A series of nanobody variants against a DUF4160 protein

The target was a DUF4160 domain-containing protein from the Bacteroidota/Chlorobiota group.

Target sequence: MPTILLILGWRLFFYANEGNEPIHIHARKAEMECKYWLDTDTFDVKEAFTSNMNQQSKKEIKKIIYEHFDYIVSEWSKFFKK

Starting nanobody, numbered sequentially along its chain: EVQLVESGGGLVQPGGSLRLSCAASGFILILWGMSWVRQAPGKGLEWIGRIKKSGSTDYNPSLQSLVTISRDNSKNTLYLQMNSLRAEDTATYYCARNLNPTLRRGRYWGQGTTVTVSS

This is the structural model for those sequences.
């Protein structure tokens, strides 16, 4: 599970077996876990799932994903050879 | 970094056809939704259409019979084919990435290429 970004205690990463999925990112901080879809048609970040997260932590991770959107898409493409 | 460069504009006679190109660098074009827009002299921006990352296209209903959007992944290039051109198609044509069709806003735009339709 390569880490592509560490920021504000969040670890952003991919699972190797998810290469047939739409563009996405997993994130973890302490007991919080989440997965988000990155919509490159509309520049939107959509929740796939969250666990042990409240509204504030969801806002925090979404802000990070939006701020690093191009980088995450580039790393997704490299990791899954797309 | 991210750059979009339009080309292929010029003078064309009424009834003619023209293919515009948008060369992309700094990103993989097929991973992103891409759009064409145009601006006639003295007028606002008019959305022409888009190609989604899936390859499916949406067009401005008033233009859909005249235009086709395509791309060539090996050249990282977006195309706009225009047919049956008329004087009202005289405009500067721009490509954009991630254009929100409702807001007519994209994060990255090219410099534009000018098409003049005249006898």
């Amino acid at each position: 599970m390569p880490t592509i970004l560490l920021i504000l205690g969040w670890r952003l990463f991919f699972y190797a077996n998810e290469g047939n999925e739409p563009i996405h990112i997993h994130a973890r901080k302490a007991e919080m876990e989440c997965k988000y879809w990155l919509d490159t048609d509309t520049f939107d970040v959509k929740e796939a799932f969250t666990s042990n997260m409240n509204q504030q932590s969801k806002k925090e991770i979404k802000k990070i994903i939006y701020e690093h959107f191009d980088y995450i898409v580039s790393e997704w493409s490299k990791f899954f050879k797309k | 970094e991210v750059q979009l460069v339009e080309s292929g504009g010029g003078l064309v006679q009424p009834g003619g056809s023209l293919r515009l190109s948008c060369a992309a660098s700094g990103f993989i074009l097929i991973l992103w939704g891409m759009s064409w827009v145009r601006q006639a002299p003295g007028k606002g921006l008019e959305w022409i259409g888009r190609i989604k990352k899936s390859g499916s296209t949406d067009y401005n209903p008033s233009l859909q019979s005249l235009v086709t959007i395509s791309r060539d992944n090996s050249k990282n290039t977006l195309y706009l084919q225009m047919n049956s051109l008329r004087a009202e198609d005289t405009a500067t044509y721009y490509c954009a990435r991630n254009l929100n069709p409702t807001l007519r806003r994209g994060r990255y735009w090219g410099q534009g290429t000018t098409v003049t339709v005249s006898s």

All structures here were modeled, so every effect on binding is a prediction, not a measurement.

The first variant changed the binder's leucine 31 to histidine, in CDR1, and was strongly disfavored by the calculation. Leu31 had hydrogen-bonded through its backbone to the target's Thr40, but with histidine the nanobody could not be placed reliably. Histidine has the same backbone groups, so that bond alone did not explain the result. The starting sequence remained the working design, on which each new swap was tried.

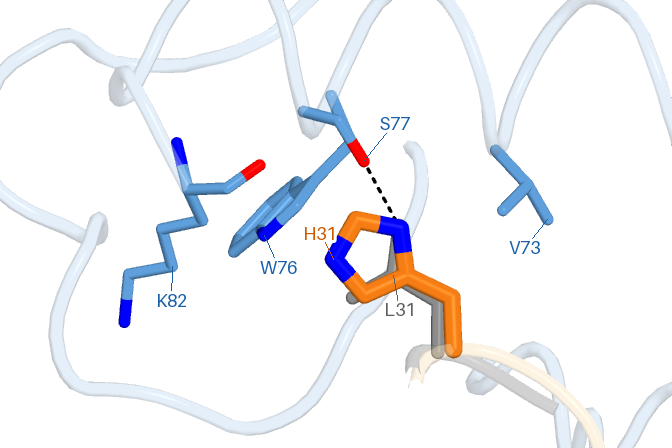
Leucine 31 to histidine, with the old side chain gray, the new one orange, and target Val73, Trp76, Ser77 and Lys82 blue. In every panel, a dashed line is a polar contact in that particular model; some don't hold up in repeat predictions, and the text doesn't count them.

Changing isoleucine 28 to leucine together with leucine 31 to tyrosine, both in CDR1, was predicted to diminish binding greatly. Ile28 had only grazed the target's Ser77 and Lys82, while Leu31 had made its backbone bond to target Thr40. No dependable arrangement of the complex emerged, and neither swap was kept.

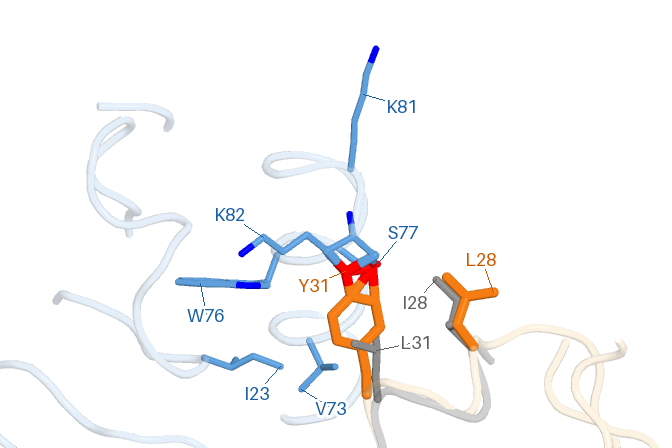
Isoleucine 28 to leucine and leucine 31 to tyrosine, with target residues including Val73, Trp76, Ser77 and Lys82.

On its own, leucine 31 to tyrosine was heavily disfavored and was dropped. The binding geometry was again uncertain, so tyrosine was enough to cause the damage without the swap at position 28. Since histidine and tyrosine both carry rigid rings with polar groups, position 31 may need the shape and purely hydrophobic character of leucine.

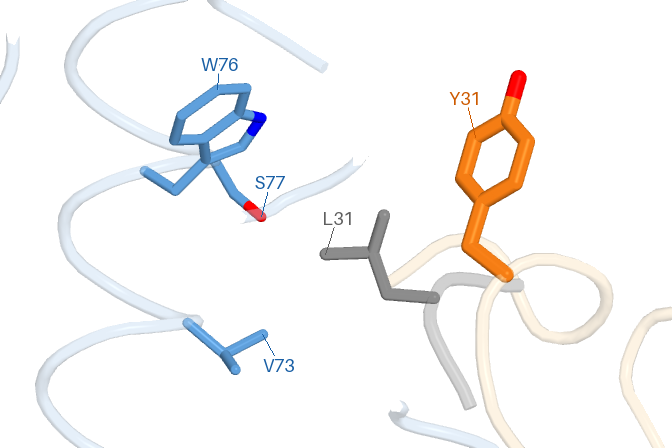
Leucine 31 to tyrosine, with target Val73, Trp76 and Ser77.

Swapping tryptophan 32 to aspartate in CDR1 was predicted to diminish binding sharply. Trp32 had rested against the target's loop residue Thr40 and helix residues Phe69, Asp70 and Val73, whereas the variant had no trustworthy placement. Aspartate probably both removed a broad hydrophobic surface and brought a negative charge near target Asp70. Tryptophan stayed.

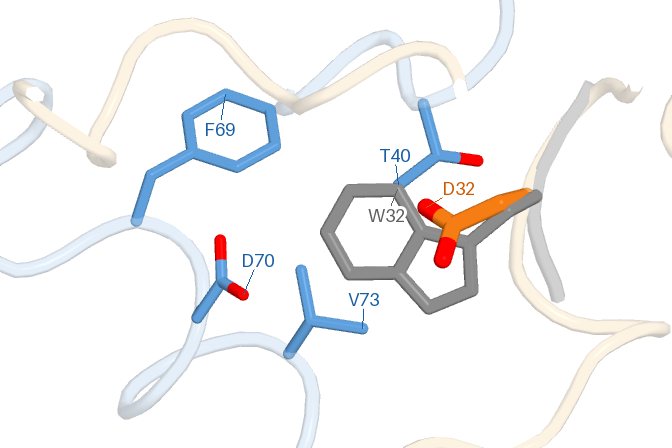
Tryptophan 32 to aspartate, laid onto the earlier design's pose, with target Thr40, Phe69, Asp70 and Val73.

A variant combining glycine 33 to lysine in CDR1 with lysine 53 to arginine in CDR2 was strongly disfavored. The Gly33 backbone had hydrogen-bonded to the target's Thr40 backbone and to Asp41. Lys53 had formed salt bridges with target Asp39 and Asp41, and its backbone also bonded to the latter. The variant could not be positioned with confidence and was set aside. Because arginine keeps the positive charge, crowding at position 33 seemed the likelier cause, though the pair could not establish it.

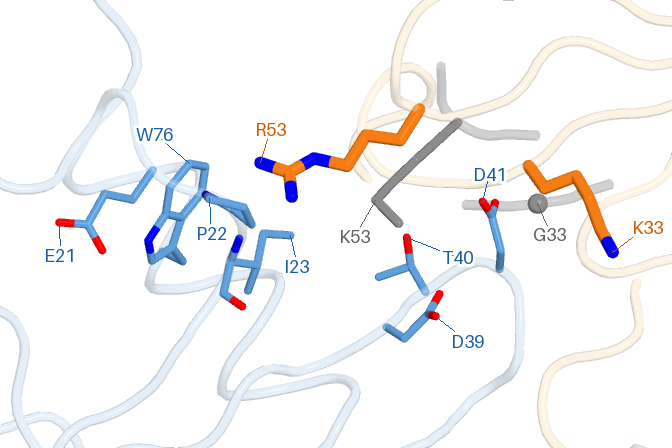
Glycine 33 to lysine and lysine 53 to arginine, with target residues including Asp39, Thr40 and Asp41.

In CDR3, leucine 99 to histidine left predicted binding essentially unchanged. Leu99 had brushed the target's Asp41, and His99 was just as lightly in touch with its Thr42 and Phe43. Neither side chain appeared to contribute much, and the working design kept leucine.

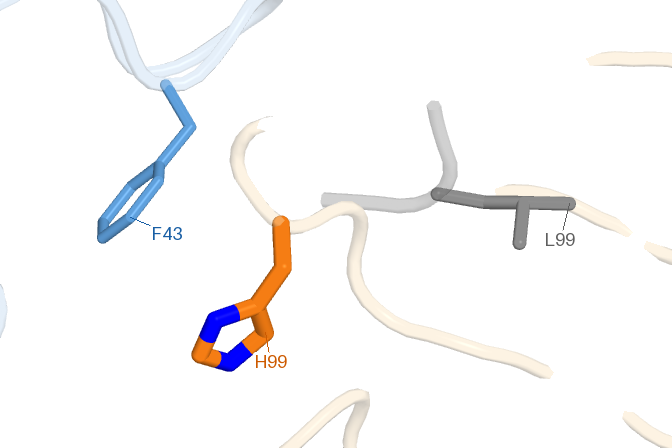
Leucine 99 to histidine beside target Phe43, with the old binder laid onto the new pose.

Changing isoleucine 30 to arginine in CDR1 was predicted to boost binding. Ile30 had lacked a consistent partner, whereas Arg30 hydrogen-bonded to the backbone of Lys82, the target's last residue. Arginine's length and hydrogen-bond donors plausibly let it use a site that isoleucine could not. The binder's Lys53 lost its salt bridge to target Asp39, but this variant still became the working design.

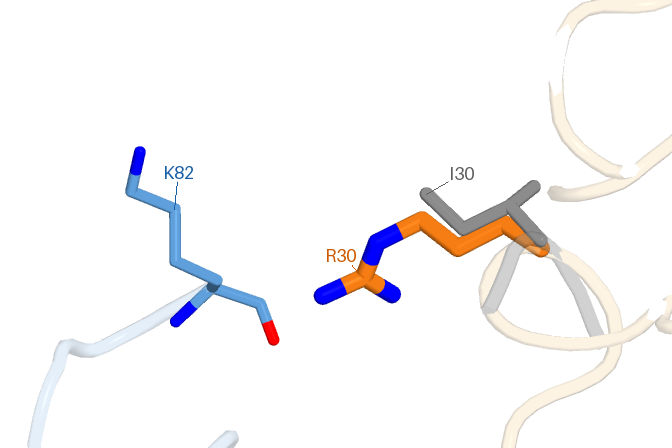
Isoleucine 30 to arginine, with target Lys82.

Two CDR3 swaps, asparagine 100 to threonine and arginine 104 to lysine, were together favored by the calculation and carried forward. Asn100 had made only glancing contact with target Thr42, and Thr100, Arg104 and Lys104 had no persistent target partner, so direct contacts did not explain the gain. Nearby, the binder's Arg105 acquired a hydrogen bond to the backbone of target Phe43, suggesting that the loop had settled differently.

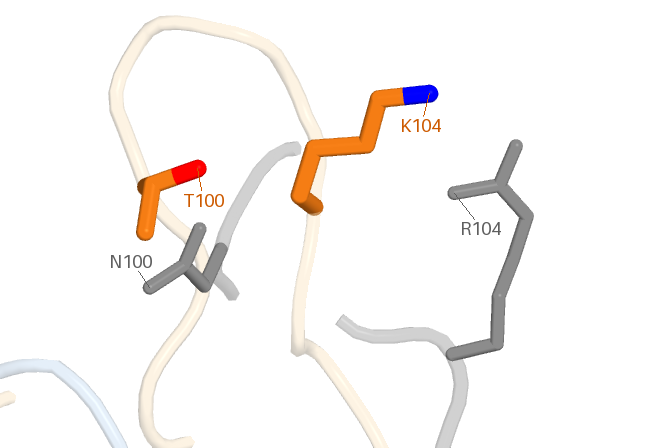
Asparagine 100 to threonine and arginine 104 to lysine, with the old binder laid onto the new pose and no target residue near enough to draw.

Also in CDR3, asparagine 98 to serine with arginine 105 to asparagine was predicted to boost binding. Ser98 preserved Asn98's hydrogen bond to the target's Thr40 backbone and its packing against Phe43, while adding contact with Thr42. Where Arg105 had bonded to the backbone of target Phe43, Asn105 bonded to that of Thr42 and lay against Phe43. Shorter polar side chains may have fitted this target loop more closely, although their separate contributions were unknown. Both entered the working design, in which Thr100 now also rested on target Thr42.

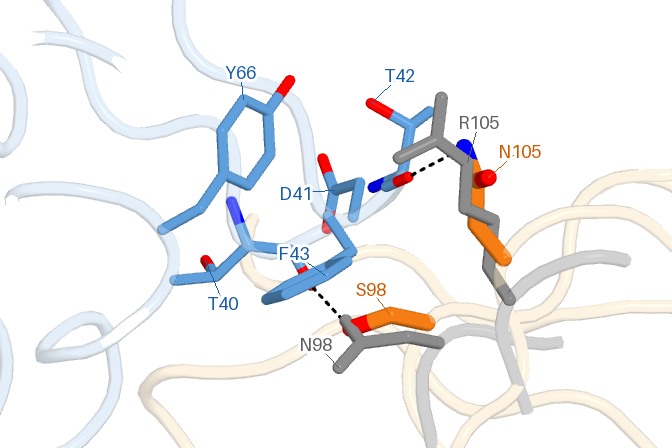
Asparagine 98 to serine and arginine 105 to asparagine, with target Thr40, Asp41, Thr42, Phe43 and Tyr66.

Pairing arginine 30 to tryptophan with threonine 100 to valine was heavily disfavored. Trp30 leaned on target Lys82 without arginine's hydrogen bond, and Val100 lost threonine's contact with target Thr42. The binder's Ser98 also let go of target Thr40, Thr42 and Phe43. Lys53 regained its salt bridge to target Asp39, and both it and Leu99 packed against target Asp41, apparently without compensating. Each swap removed a polar group, and either could have been responsible. Neither was retained.

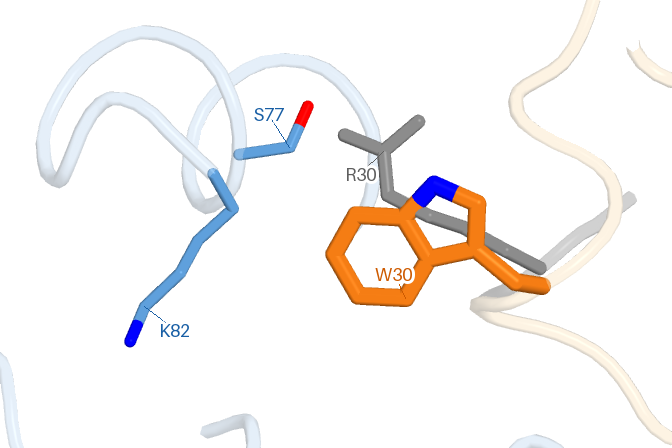
Arginine 30 to tryptophan, with target Ser77 and Lys82.

The next variant, arginine 50 to serine in CDR2 plus leucine 99 to histidine, was predicted to diminish binding greatly and was discarded. Ser50 lost Arg50's faint contacts with target Asp41 and Thr42. His99 now packed against target Asp41 and bonded to it backbone to backbone, and Lys53 gained a hydrogen bond to target Thr40, but Ser98 stopped packing against target Thr42 and Phe43. The neutral result for His99 alone cast suspicion on position 50, though it came from an earlier working design.

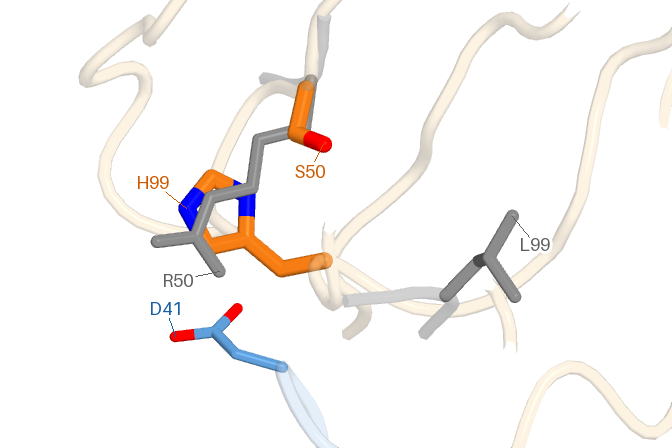
Arginine 50 to serine and leucine 99 to histidine, with target Asp41 and the old binder laid onto the new pose.

Within CDR2, arginine 50 to threonine with lysine 52 to leucine was strongly disfavored. Thr50 made no lasting contact, while Leu52 lay against target Asp41 as Lys52 had. Lys53 gained bonds to target Asp39 and Thr40, but Ser98 lost its bond to the Thr40 backbone, and both Ser98 and Thr100 came away from target Thr42. Removing positive charges beside an acidic loop may have been costly, which would fit both variants that replaced Arg50. The working design was unchanged.

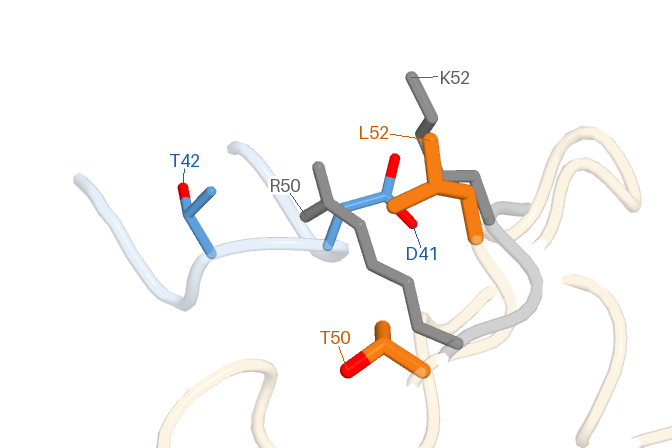
Arginine 50 to threonine and lysine 52 to leucine, with target Asp41 and Thr42.

Arginine 30 to glutamate, combined with lysine 52 to histidine, was predicted to diminish binding and was not adopted. His52 maintained the packing against target Asp41, but Glu30 lost the bond to the target's Lys82 backbone, and Asn105 slipped off target Phe43. A charged glutamate side chain cannot donate a hydrogen bond as arginine does, a plausible cause, though reduced positive charge at position 52 could also have mattered.

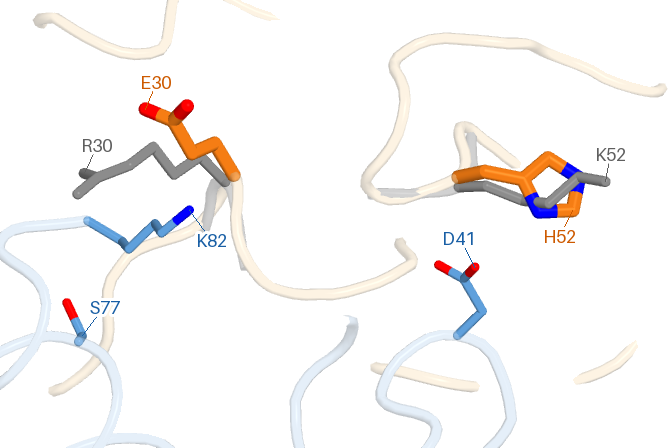
Arginine 30 to glutamate and lysine 52 to histidine, with target Asp41, Ser77 and Lys82.

Lysine 53 to histidine was neither favored nor disfavored to any clear degree. His53 kept the backbone hydrogen bond to target Asp41 and replaced the salt bridge with hydrogen bonding and packing on that same residue, while Asn105 lost its packing against target Phe43. The salt bridge therefore seemed replaceable when other contacts took over. Lysine stayed in the working design.

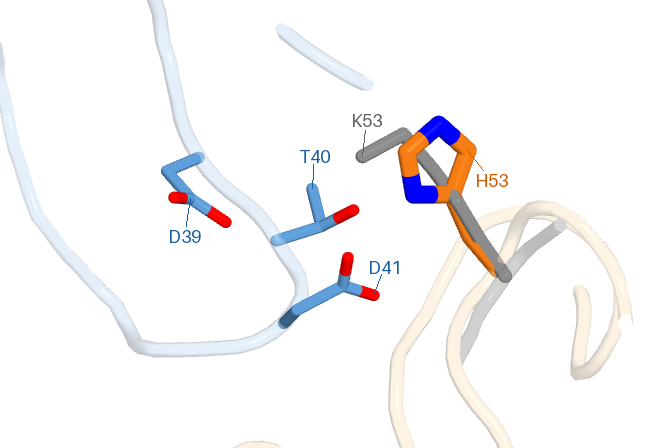
Lysine 53 to histidine, with target Asp39, Thr40 and Asp41.

When lysine 53 to serine was combined with threonine 100 to asparagine, the calculation disfavored the result. Ser53 hydrogen-bonded to target Asp41 much as histidine had, but offered neither lysine's salt bridge nor histidine's packing. Asn100 only skimmed target Thr42, where threonine had packed, and Asn105 again left target Phe43. Looser contact at either swapped position could have accounted for the decline, and both swaps were dropped.

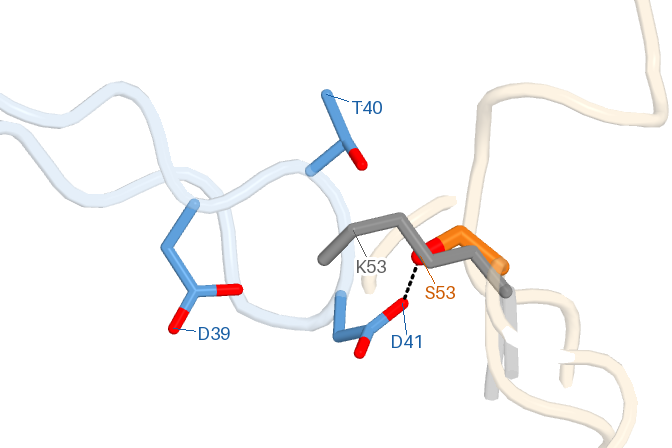
Lysine 53 to serine, with target Asp39, Thr40 and Asp41.

The single swap of glycine 33 to tyrosine was predicted to diminish binding severely. In place of glycine's backbone bonds to target Thr40 and Asp41, there was no reliable model of the complex. As with the variant carrying lysine here, a large side chain probably prevented the close approach of the two backbones, or altered a loop shape that glycine permits. Glycine was retained.

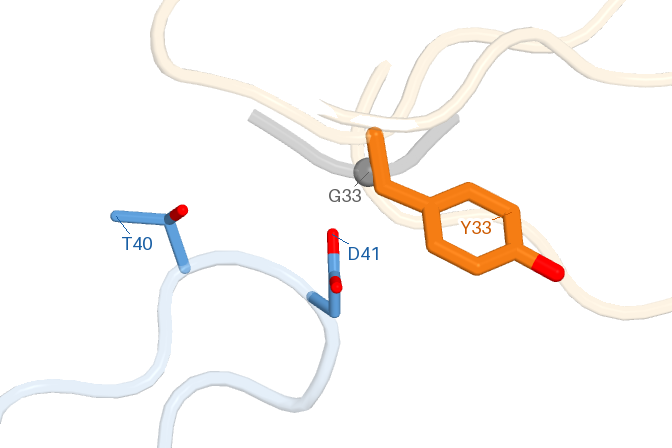
Glycine 33 to tyrosine, with target Thr40 and Asp41.

Changing tryptophan 32 to histidine was strongly disfavored, so tryptophan stayed. His32 still lay against the target's Thr40 but no longer packed against Phe69, Asp70 or Val73 on its helix. Together with the aspartate result, this suggested that the position needed a large, mostly hydrophobic ring to span loop and helix.

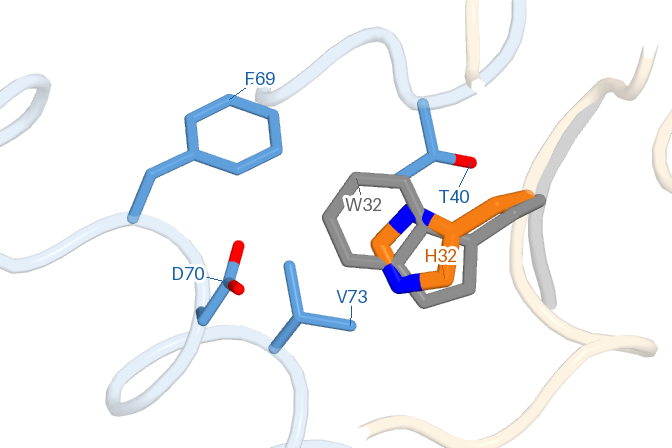
Tryptophan 32 to histidine, with target Thr40, Phe69, Asp70 and Val73.

Isoleucine 28 to leucine with serine 98 to glycine was predicted to diminish binding and was set aside. Leu28 grazed target Ser77 just as isoleucine had. Gly98 lost serine's bond to the target's Thr40 backbone and its packing against Thr42 and Phe43, leaving only slight contact with Asp41 and Phe43. The missing serine side chain was the more plausible cause, although it was not tested alone.

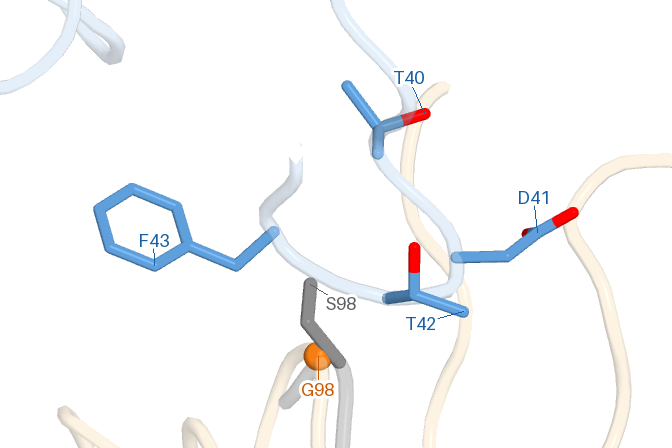
Serine 98 to glycine, with target Thr40, Asp41, Thr42 and Phe43.

Swapping asparagine 105 to leucine was disfavored by the calculation. Asn105 had bonded to the target's Thr42 backbone and rested against Phe43, whereas Leu105 held no stable contact. Leucine is similar in size but has no amide, so the hydrogen bond may have been what held this side chain against the target. Asparagine was kept.

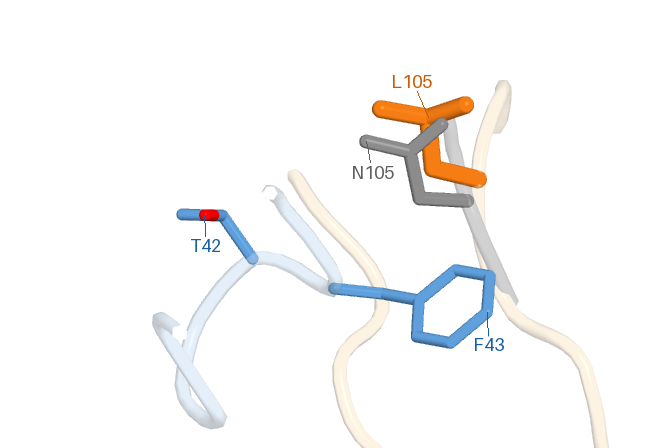
Asparagine 105 to leucine, with target Thr42 and Phe43.

The best design overall carried isoleucine 30 to arginine, asparagine 98 to serine, asparagine 100 to threonine, arginine 104 to lysine and arginine 105 to asparagine. The calculation strongly favored it over the start, and its interface was modeled with confidence.

Final sequence: EVQLVESGGGLVQPGGSLRLSCAASGFILRLWGMSWVRQAPGKGLEWIGRIKKSGSTDYNPSLQSLVTISRDNSKNTLYLQMNSLRAEDTATYYCARSLTPTLKNGRYWGQGTTVTVSS

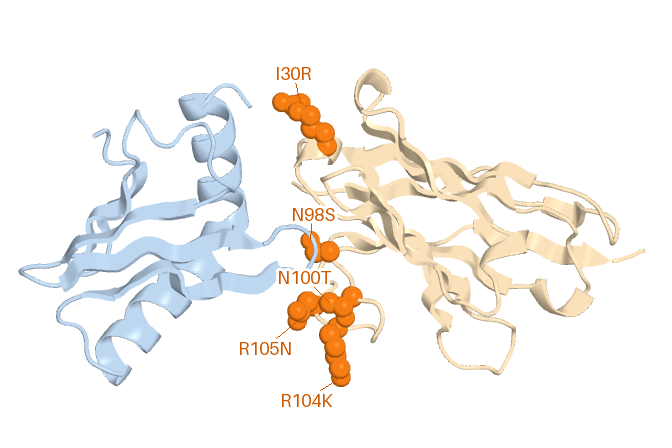
The whole final complex, with the target pale blue, the binder pale orange and the side chains that differ from the start as orange spheres.

The predictions favored a binder that gripped the target's loop from Thr40 to Phe43 while covering the helix at Phe69, Asp70 and Val73. CDR1 was especially demanding. It called for aliphatic Leu31, which packed against target Val73 in the final design, the broad ring of Trp32, and Gly33 for a close backbone approach. Next to these, the long hydrogen-bond donor Arg30 was favored, reaching the backbone of target Lys82.

In CDR2, the predictions favored keeping positive Arg50, Lys52 and Lys53 near target Asp41, although histidine served about equally at position 53. In CDR3, they favored compact polar side chains along the target loop: Ser98 and Asn105 bonded to its backbone, and Thr100 rested on its Thr42. The binder's Arg97 kept a salt bridge to target Asp70, while Arg107 began with that same partner and ended against target Phe43, but neither was varied.

The clearest things to avoid, by these predictions, were polar rings at binder position 31, smaller polar residues at 32, bulk at 33 and leucine at 105. Paired swaps also argued, less directly, against giving up Arg30, Arg50, Ser98 or Thr100. New contacts alone were a poor guide, since several strongly disfavored variants gained them around target Asp39 to Asp41 while Ser98 lost part or all of its hold on the same loop.